Nanobody mutations against antitoxin YxxD

The target was antitoxin YxxD from Bacillota, possibly a single domain of it: MEVGYGFLKSKVDNINRIMDPESVLDFRLRQYDFEFYPDIEIYNQFEDDKLVFFEANEVALLSIGFAAENKGKIYYYDKEIAPNLVEFLERLMEDDTFYYDLI

The starting nanobody, numbered sequentially along its chain, was: QVQLQESGGGLVQAGGSLRLSCAASGSLDLVLYMGWYRQAPGKQRELVAAIDVLDNTDYANSVKGRFTISRDNAANTVYLQMNSLKPEDTAVYYCNVFYLGGSISTEDYWGQGTQVTVSS

Folding the sequences together gives this model.
């Protein structure tokens, strides 16, 4: 499966934005567009081992684990919603509400 | 695709030092994790040292205070400075890179390994 950065289709008006690498780092470092991002501090407690990379809808951002024990897992806060990026994207393309019961 | 180039292994006397290098090249948009694992004959591969995208470091207890991991942010290269080497450090050392690719994929890449042999 080959997917680029940017917006993925949604059947329910989700945003489904895969953030480019600069945006991912800017979010984590609270820089530029994310210096004054509303409610960003909610993510502080989850970012020691996860990196926000995906804007699901108007209120939910998803992250990817980068520590040895959670490497590649997809999260909402500390809740695992997929075991890896490939499965996350495949399930999202089938039904982009698949994780709603988990969040 | 990503390619890993490992260097710096070899034969050294106990108490000596070696510096391992691992350079990652190719279509890497964001390196999330780089590290070194080692495998001695008859043992499972174990983490030695790792550094993540935020420069947090992790070390096996057996190497703390003797080994130092560092990276060159511009070159996607990680280094392992190994001081006060002991015979039990003898192993094949593997570079590992976990990254976010340009086609929004994550890949867990391993080097071919470099032999470190520490003689008494």
């Amino acid at each position: 499966m080959e997917v680029g950065y940017g917006f993925l289709k949604s059947k329910v008006d989700n945003i489904n934005r895969i953030m480019d690498p600069e945006s991912v780092l800017d979010f984590r470092l609270r820089q530029y567009d994310f210096e004054f991002y509303p409610d960003i501090e909610i993510y502080n407690q989850f970012e020691d081992d996860k990196l926000v990379f995906f804007e699901a809808n108007e209120v939910a951002l998803l992250s990817i684990g980068f520590a040895a024990e959670n490497k590649g897992k997809i999260y909402y806060y500390d809740k695992e919603i997929a075991p890896n990026l490939v499965e996350f994207l495949e399930r999202l393309m089938e039904d982009d509400t698949f994780y709603y019961d988990l969040i | 695709q990503v390619q890993l180039q490992e260097s710096g292994g070899g034969l050294v006397q106990a108490g000596g030092s070696l510096r391992l290098s691992c350079a990652a090249s190719g279509s890497l948009d964001l390196v999330l994790y780089m590290g070194w694992y080692r495998q001695a004959p008859g043992k499972q591969r174990e983490l030695v040292a790792a550094i993540d995208v935020l420069d947090n470091t992790d070390y096996a207890n057996s190497v703390k205070g003797r080994f130092t991991i560092s990276r060159d942010n511009a070159a996607n290269t990680v280094y392992l400075q190994m001081n006060s080497l002991k015979p039990e450090d003898t192993a094949v050392y593997y570079c590992n890179v976990f990254y976010l690719g340009g086609s929004i994929s994550t890949e867990d890449y391993w080097g071919q390994g470099t032999q470190v042999t520490v003689s008494s």

No experimental measurements were used, so all structures and binding effects here are computational predictions.

The first mutant combined Leu100 to Pro and Ser103 to Asp in CDR3, and was predicted to bind worse than the starting design. Leu100 had only grazed the target's Tyr5 and Leu85, and Ser103 its Val3. The mutant could not be placed reliably on the target. Proline restricts the backbone and aspartate adds a charge, so either could have disturbed the loop. The starting design remained the template.

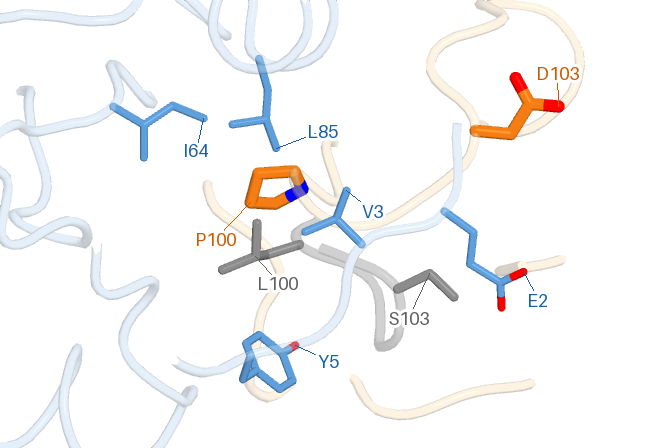
Leu100 to Pro and Ser103 to Asp laid onto the earlier pose near Val3, Tyr5 and Leu85, with old side chains gray, new ones orange and target residues blue. In every panel, a dashed line is a polar contact in that particular model; the text counts only contacts that most of the models share.

Tyr33 to Asn, in CDR1, was predicted to bind better. The tyrosine had rested against the target's Ala68, whereas the asparagine hydrogen-bonded to the backbone of its Phe66. A short polar side chain apparently suited this target loop better than a bulky ring. This mutant became the template.

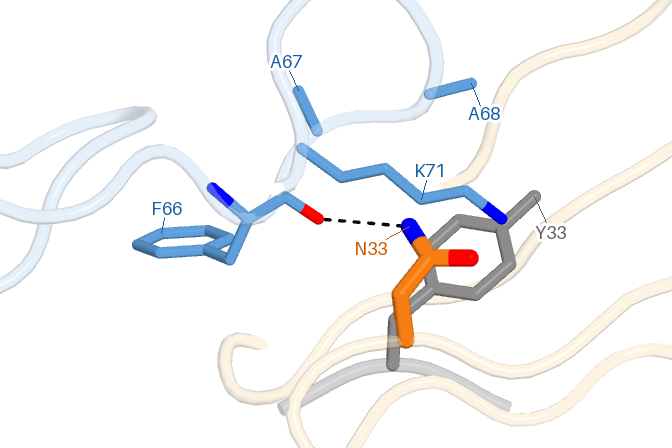
Tyr33 to Asn beside the target's Phe66, Ala67 and Ala68.

With Asp58 to Asn in CDR2, predicted binding stayed about the same. Asp58 had sat near the target's Glu69, another negative charge, while the neutral asparagine just brushed Ala68 and Glu69. The nanobody's Leu32 also gained contact with target Phe66. Any charge repulsion seems to have cost little, and the template kept its aspartate.

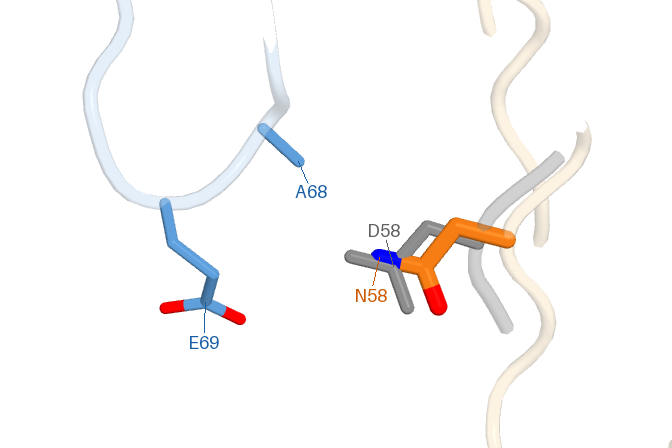
Asp58 to Asn near the target's Ala68 and Glu69.

Changing Asp108 to Asn in CDR3 gave a mutant predicted to bind far worse, and it was dropped. Asp108 had formed a salt bridge with the target's Lys71, and without it no dependable binding mode emerged. Asparagine is nearly the same shape as aspartate, which suggests that the charge was what mattered.

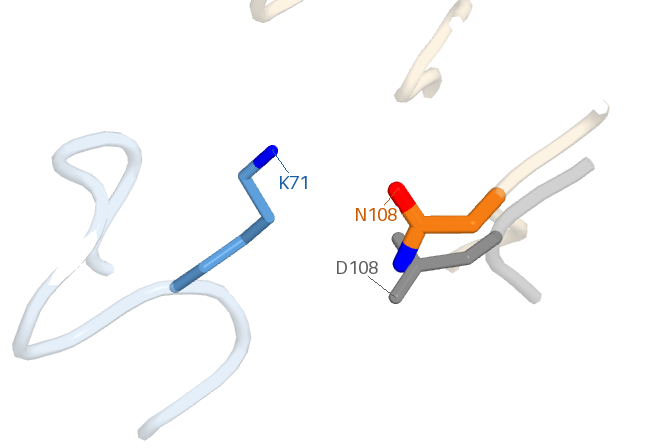
Asp108 to Asn with the target's Lys71.

The CDR2 mutant Leu54 to Gln was predicted to bind worse. Leucine had lain against the target's Arg28 and Phe66. Glutamine kept those contacts and added a hydrogen bond to Arg28, and the nanobody's Leu32 gained contact with Phe66. The contacts therefore did not explain the decline, and the template was unchanged.

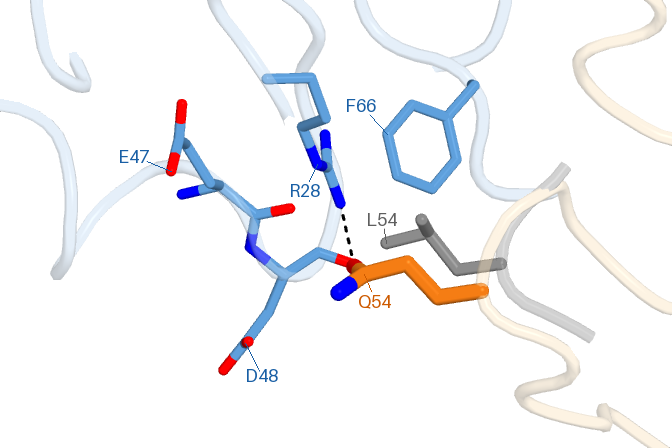
Leu54 to Gln near the target's Arg28, Asp48 and Phe66.

Asp108 to Leu was predicted to bind far worse and was discarded. Leucine could not replace the salt bridge to the target's Lys71, and the complex could not be modelled with confidence. Since neither a polar nor a hydrophobic neutral residue had substituted for aspartate, this position probably needed a negative charge.

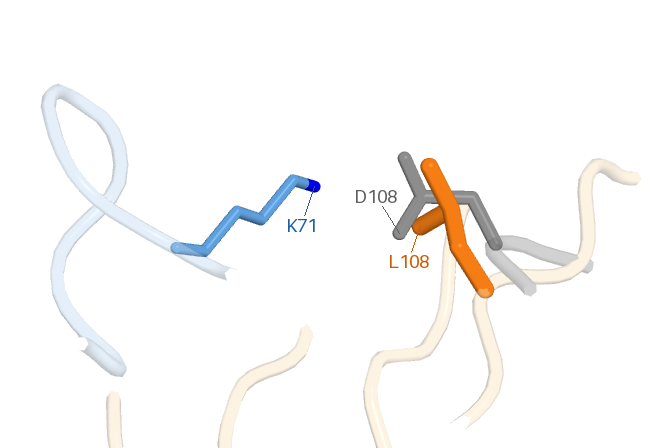
Asp108 to Leu laid onto the earlier pose beside the target's Lys71.

Next came Ser105 to Tyr in CDR3, which was predicted to bind far better. Serine had made no consistent contact, but tyrosine nestled among the target's Tyr5, Ile18, Phe53 and Leu85 and hydrogen-bonded to the backbone of Met19. It likely filled a vacant hydrophobic site while finding a partner for its hydroxyl.

Nearby contacts shifted too. The nanobody's Phe98, Leu100 and Ile104 gained contact with target Phe66, Pro21 and Val86, respectively. Ile104 lost its backbone hydrogen bond with target Val3, and Thr106 left target Leu85. The mutant became the template.

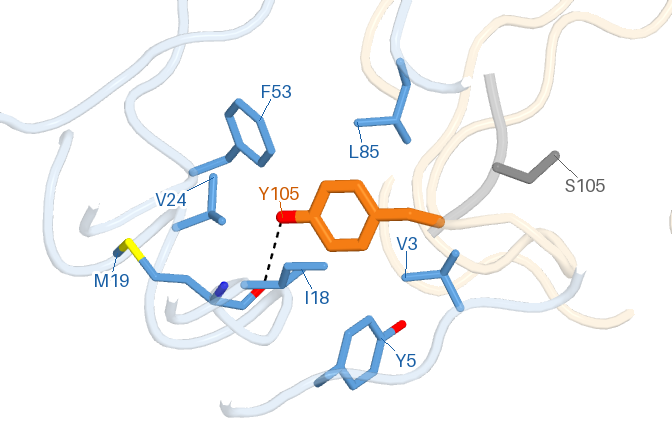
Ser105 to Tyr among the target's Tyr5, Ile18, Met19, Phe53 and Leu85.

Val53 to Met, in CDR2, was predicted to bind about as well as the template. Valine had touched the target's Phe66, and the longer methionine reached Leu51 as well, with small contact changes elsewhere. The site seemed to tolerate a larger hydrophobic residue without rewarding it, so Val53 stayed.

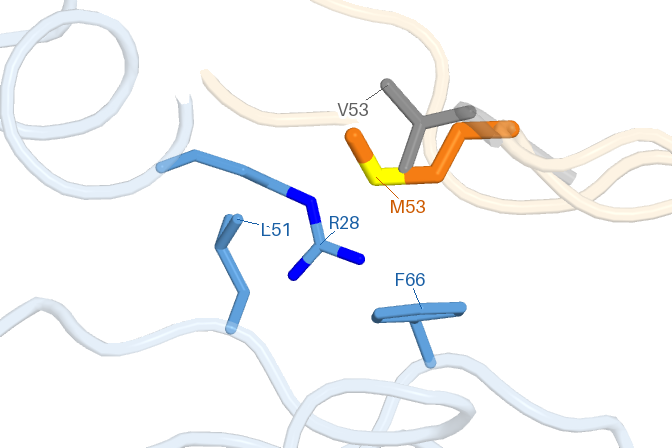
Val53 to Met near the target's Arg28, Leu51 and Phe66.

A mutant carrying Leu32 to Ser in CDR1 and Asp58 to His in CDR2 was predicted to bind far worse. Leu32 had lightly touched the target's Leu51 and Phe66, and Asp58 had been near its Glu69. No reliable pose was found. The earlier tolerance of Asn58 made losing Leu32 a plausible cause, but histidine is bulkier and was not tested alone. Neither mutation was kept.

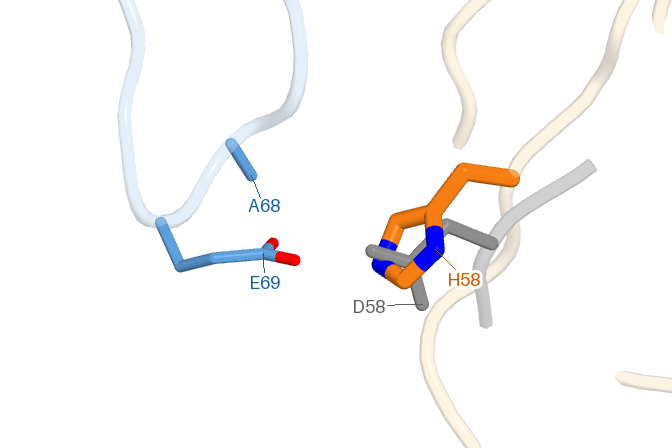
Asp58 to His near the target's Ala68 and Glu69.

Predicted binding was essentially unchanged by Leu100 to Met. Leucine had contacted Pro21 and Val24 on a target helix, while methionine held only Pro21, and the nanobody's Ile104 lost contact with target Met1. Another flexible hydrophobic side chain was apparently adequate here, but the template retained leucine.

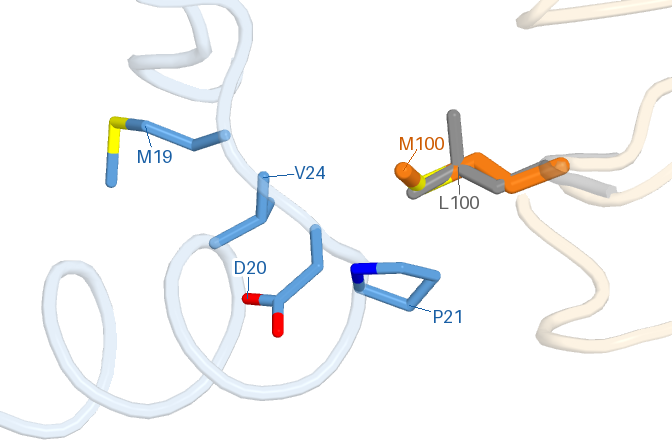
Leu100 to Met beside the target's Pro21 and Val24.

For Leu32 to Pro, the prediction was far worse binding, and the template stood. Proline actually sat more closely against the target's Leu51 and Phe66 than leucine had. Elsewhere, however, the nanobody's Asp29 lost a hydrogen bond to target Tyr5, Leu100 left Pro21, and Ile104 left Met1. Proline may have reshaped CDR1 and displaced the neighboring CDR3.

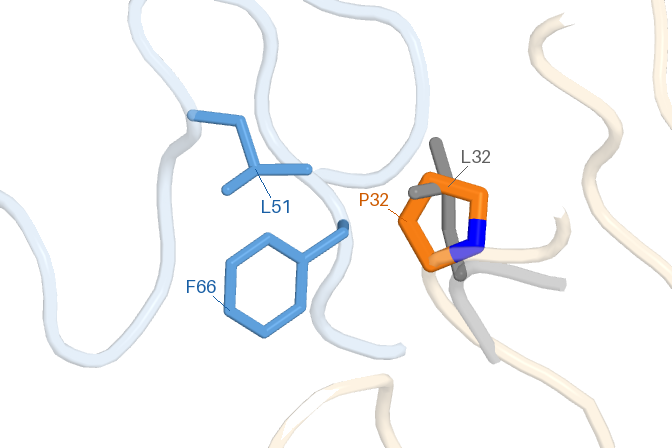
Leu32 to Pro beside the target's Leu51 and Phe66.

Gly101 to Arg, in CDR3, was predicted to bind far worse and was set aside. Both residues only skimmed the target's Tyr5. The nanobody's Gly102 gained a backbone hydrogen bond to Tyr5, but its Leu47, Leu100 and Ile104 lost contact with target Ala68, Pro21 and Met1, respectively. The loop may have depended on glycine's small size or backbone freedom.

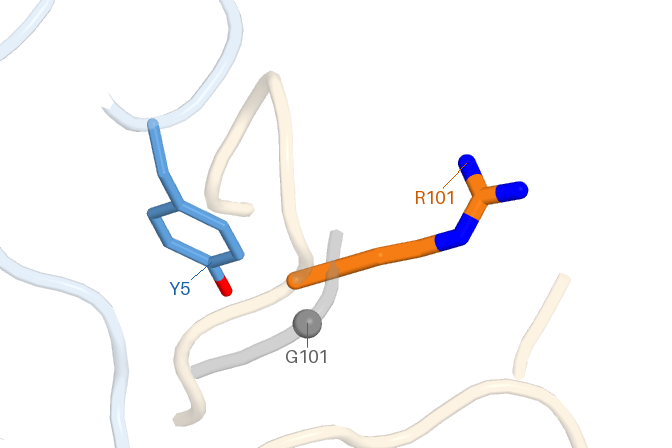
Gly101 to Arg beside the target's Tyr5.

The Ser103 to Thr mutant was predicted to bind much as before. Both residues formed a backbone-to-backbone hydrogen bond with the target's Val3, and threonine also touched Glu2. That bond needs no particular side chain, which probably explains why a conservative swap mattered so little. Serine was retained.

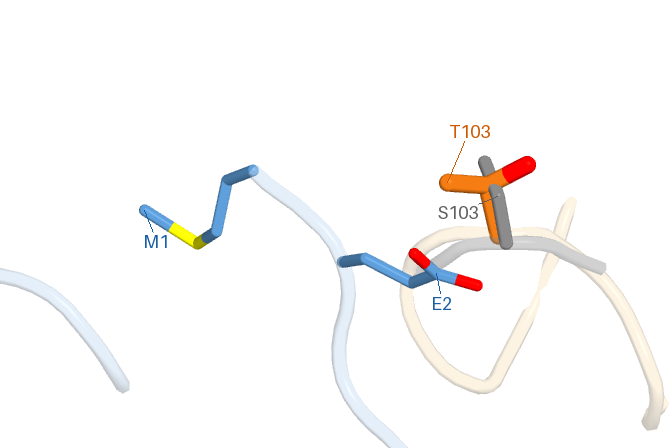
Ser103 to Thr near the target's Met1 and Glu2.

Together, Asp52 to Met and Leu54 to Glu in CDR2 were predicted to bind better. Asp52 had touched the target's Phe66, and methionine extended that contact to Ala67. Glu54 traded leucine's contacts with target Arg28, Asp48 and Phe66 for a salt bridge with Arg28. Among other shifts, the nanobody's Leu32 gained contact with target Leu51 and Val53 with Arg28, while Ile104 left Met1 and Val86.

A nonpolar side chain by an aromatic ring and an acid by an arginine both make chemical sense, but neither mutation was tested alone, so the gain belonged to the pair. Both entered the template.

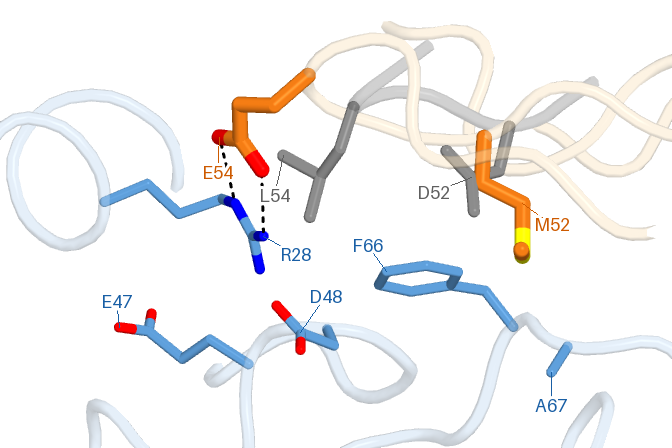
Asp52 to Met and Leu54 to Glu near the target's Arg28, Phe66 and Ala67.

Asn96 to Arg, at the base of CDR3, was predicted to bind far worse. Asparagine had hydrogen-bonded to the target's Lys71, and the mutant had no well-defined placement. A long, positive side chain would likely crowd and repel that lysine. The template kept Asn96.

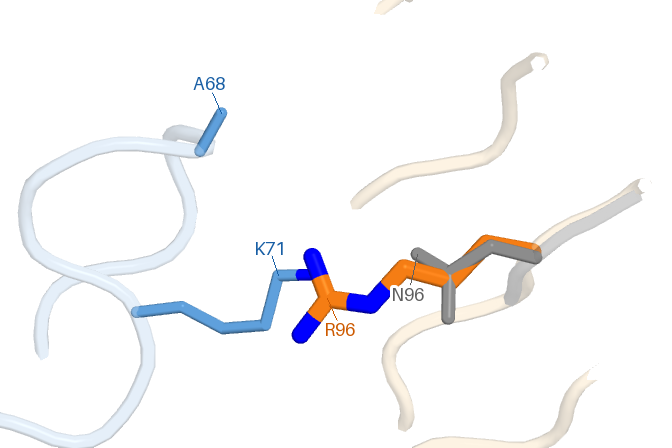
Asn96 to Arg laid onto the earlier pose near the target's Ala68 and Lys71.

Pairing Asp58 to Leu with Tyr105 to Leu gave far worse predicted binding. Leu58 removed the negative charge near the target's Glu69 but found no lasting contact. Leu105 still touched target Val3, Tyr5, Ile18 and Leu85, yet lacked tyrosine's contact with Phe53 and its hydrogen bond to the Met19 backbone. The nanobody's Leu100 also left target Val24. Losing the tyrosine was the likelier cause, though the double mutant could not establish that. Both mutations were dropped.

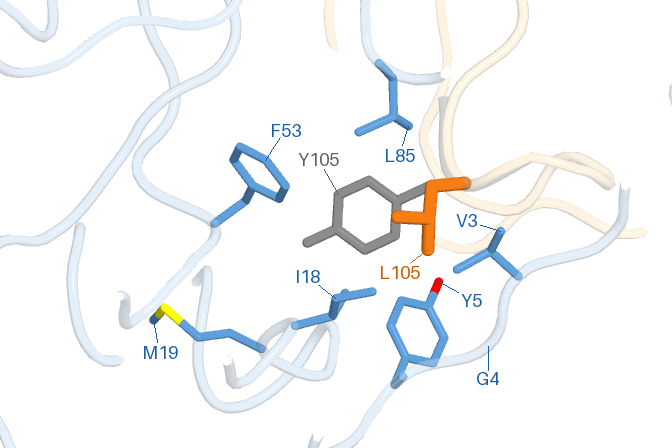
Tyr105 to Leu among the target's Tyr5, Ile18, Met19, Phe53 and Leu85.

The CDR3 mutation Phe98 to Ile was predicted to bind far worse and was not kept. Phenylalanine had lain against the target's Phe66 and Lys71, and with isoleucine the binding mode became uncertain. Hydrophobicity alone seemed insufficient, perhaps because a short, branched side chain could not span those residues as a flat ring did.

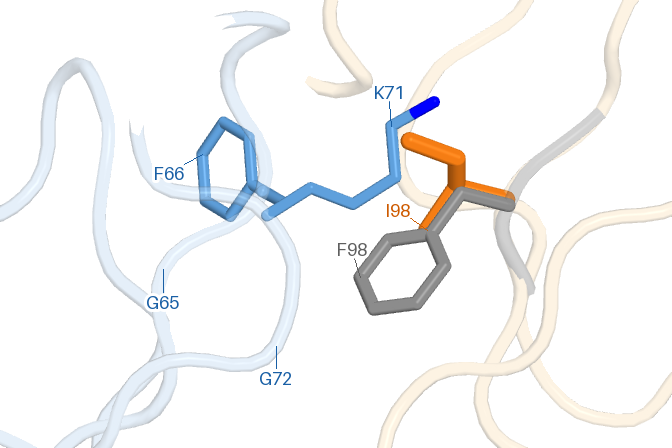
Phe98 to Ile laid onto the earlier pose near the target's Phe66 and Lys71.

Val53 to Glu was predicted to bind worse, leaving the template as it was. Valine had contacted the target's Arg28 and Phe66. Glutamate formed a salt bridge with Arg28 but left Phe66, and the nanobody's Glu54 lost its own bridge to that arginine. The adjacent acids apparently competed for one partner, so hydrophobic contact was given up without adding a net salt bridge.

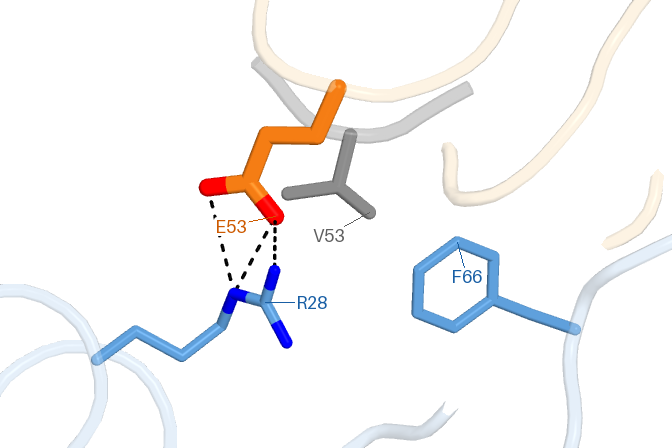
Val53 to Glu near the target's Arg28 and Phe66.

The best design overall carried Tyr33 to Asn, Asp52 to Met, Leu54 to Glu and Ser105 to Tyr. It was predicted to bind far better than the starting nanobody, with a confidently modelled interface.

Its sequence was: QVQLQESGGGLVQAGGSLRLSCAASGSLDLVLNMGWYRQAPGKQRELVAAIMVEDNTDYANSVKGRFTISRDNAANTVYLQMNSLKPEDTAVYYCNVFYLGGSIYTEDYWGQGTQVTVSS

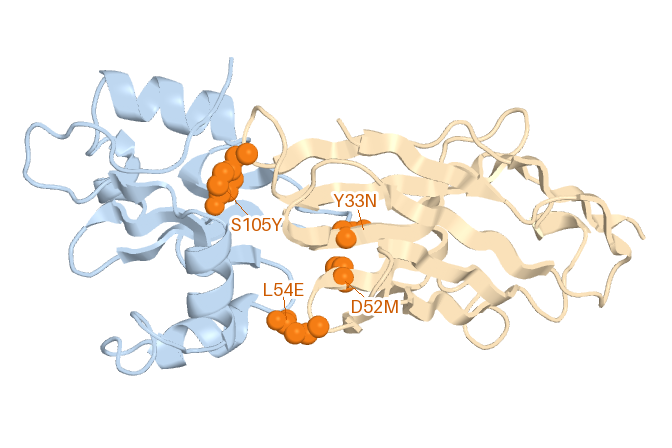
The final complex, with the target pale blue, the nanobody pale orange and the side chains that differ from the start as orange spheres.

For this target, the predictions favored a tyrosine at nanobody position 105, filling the site lined by target Val3, Tyr5, Ile18, Phe53 and Leu85 and bonding to the Met19 backbone. Around target Lys71, they favored the negative charge of Asp108, the small polar Asn96 and the aromatic Phe98. Target Phe66 was best served by Asn33 bonding to its backbone, with hydrophobic residues at nanobody positions 32 and 53. Met52 beside Phe66 and Glu54 opposite Arg28 were favored as a pair.

Conservative swaps at nanobody positions 58, 100 and 103 made little predicted difference. The predictions argued against neutralizing Asp108, placing arginine at 96 or 101, proline at 32, isoleucine at 98 or glutamine at 54, and adding a second acid to compete for target Arg28.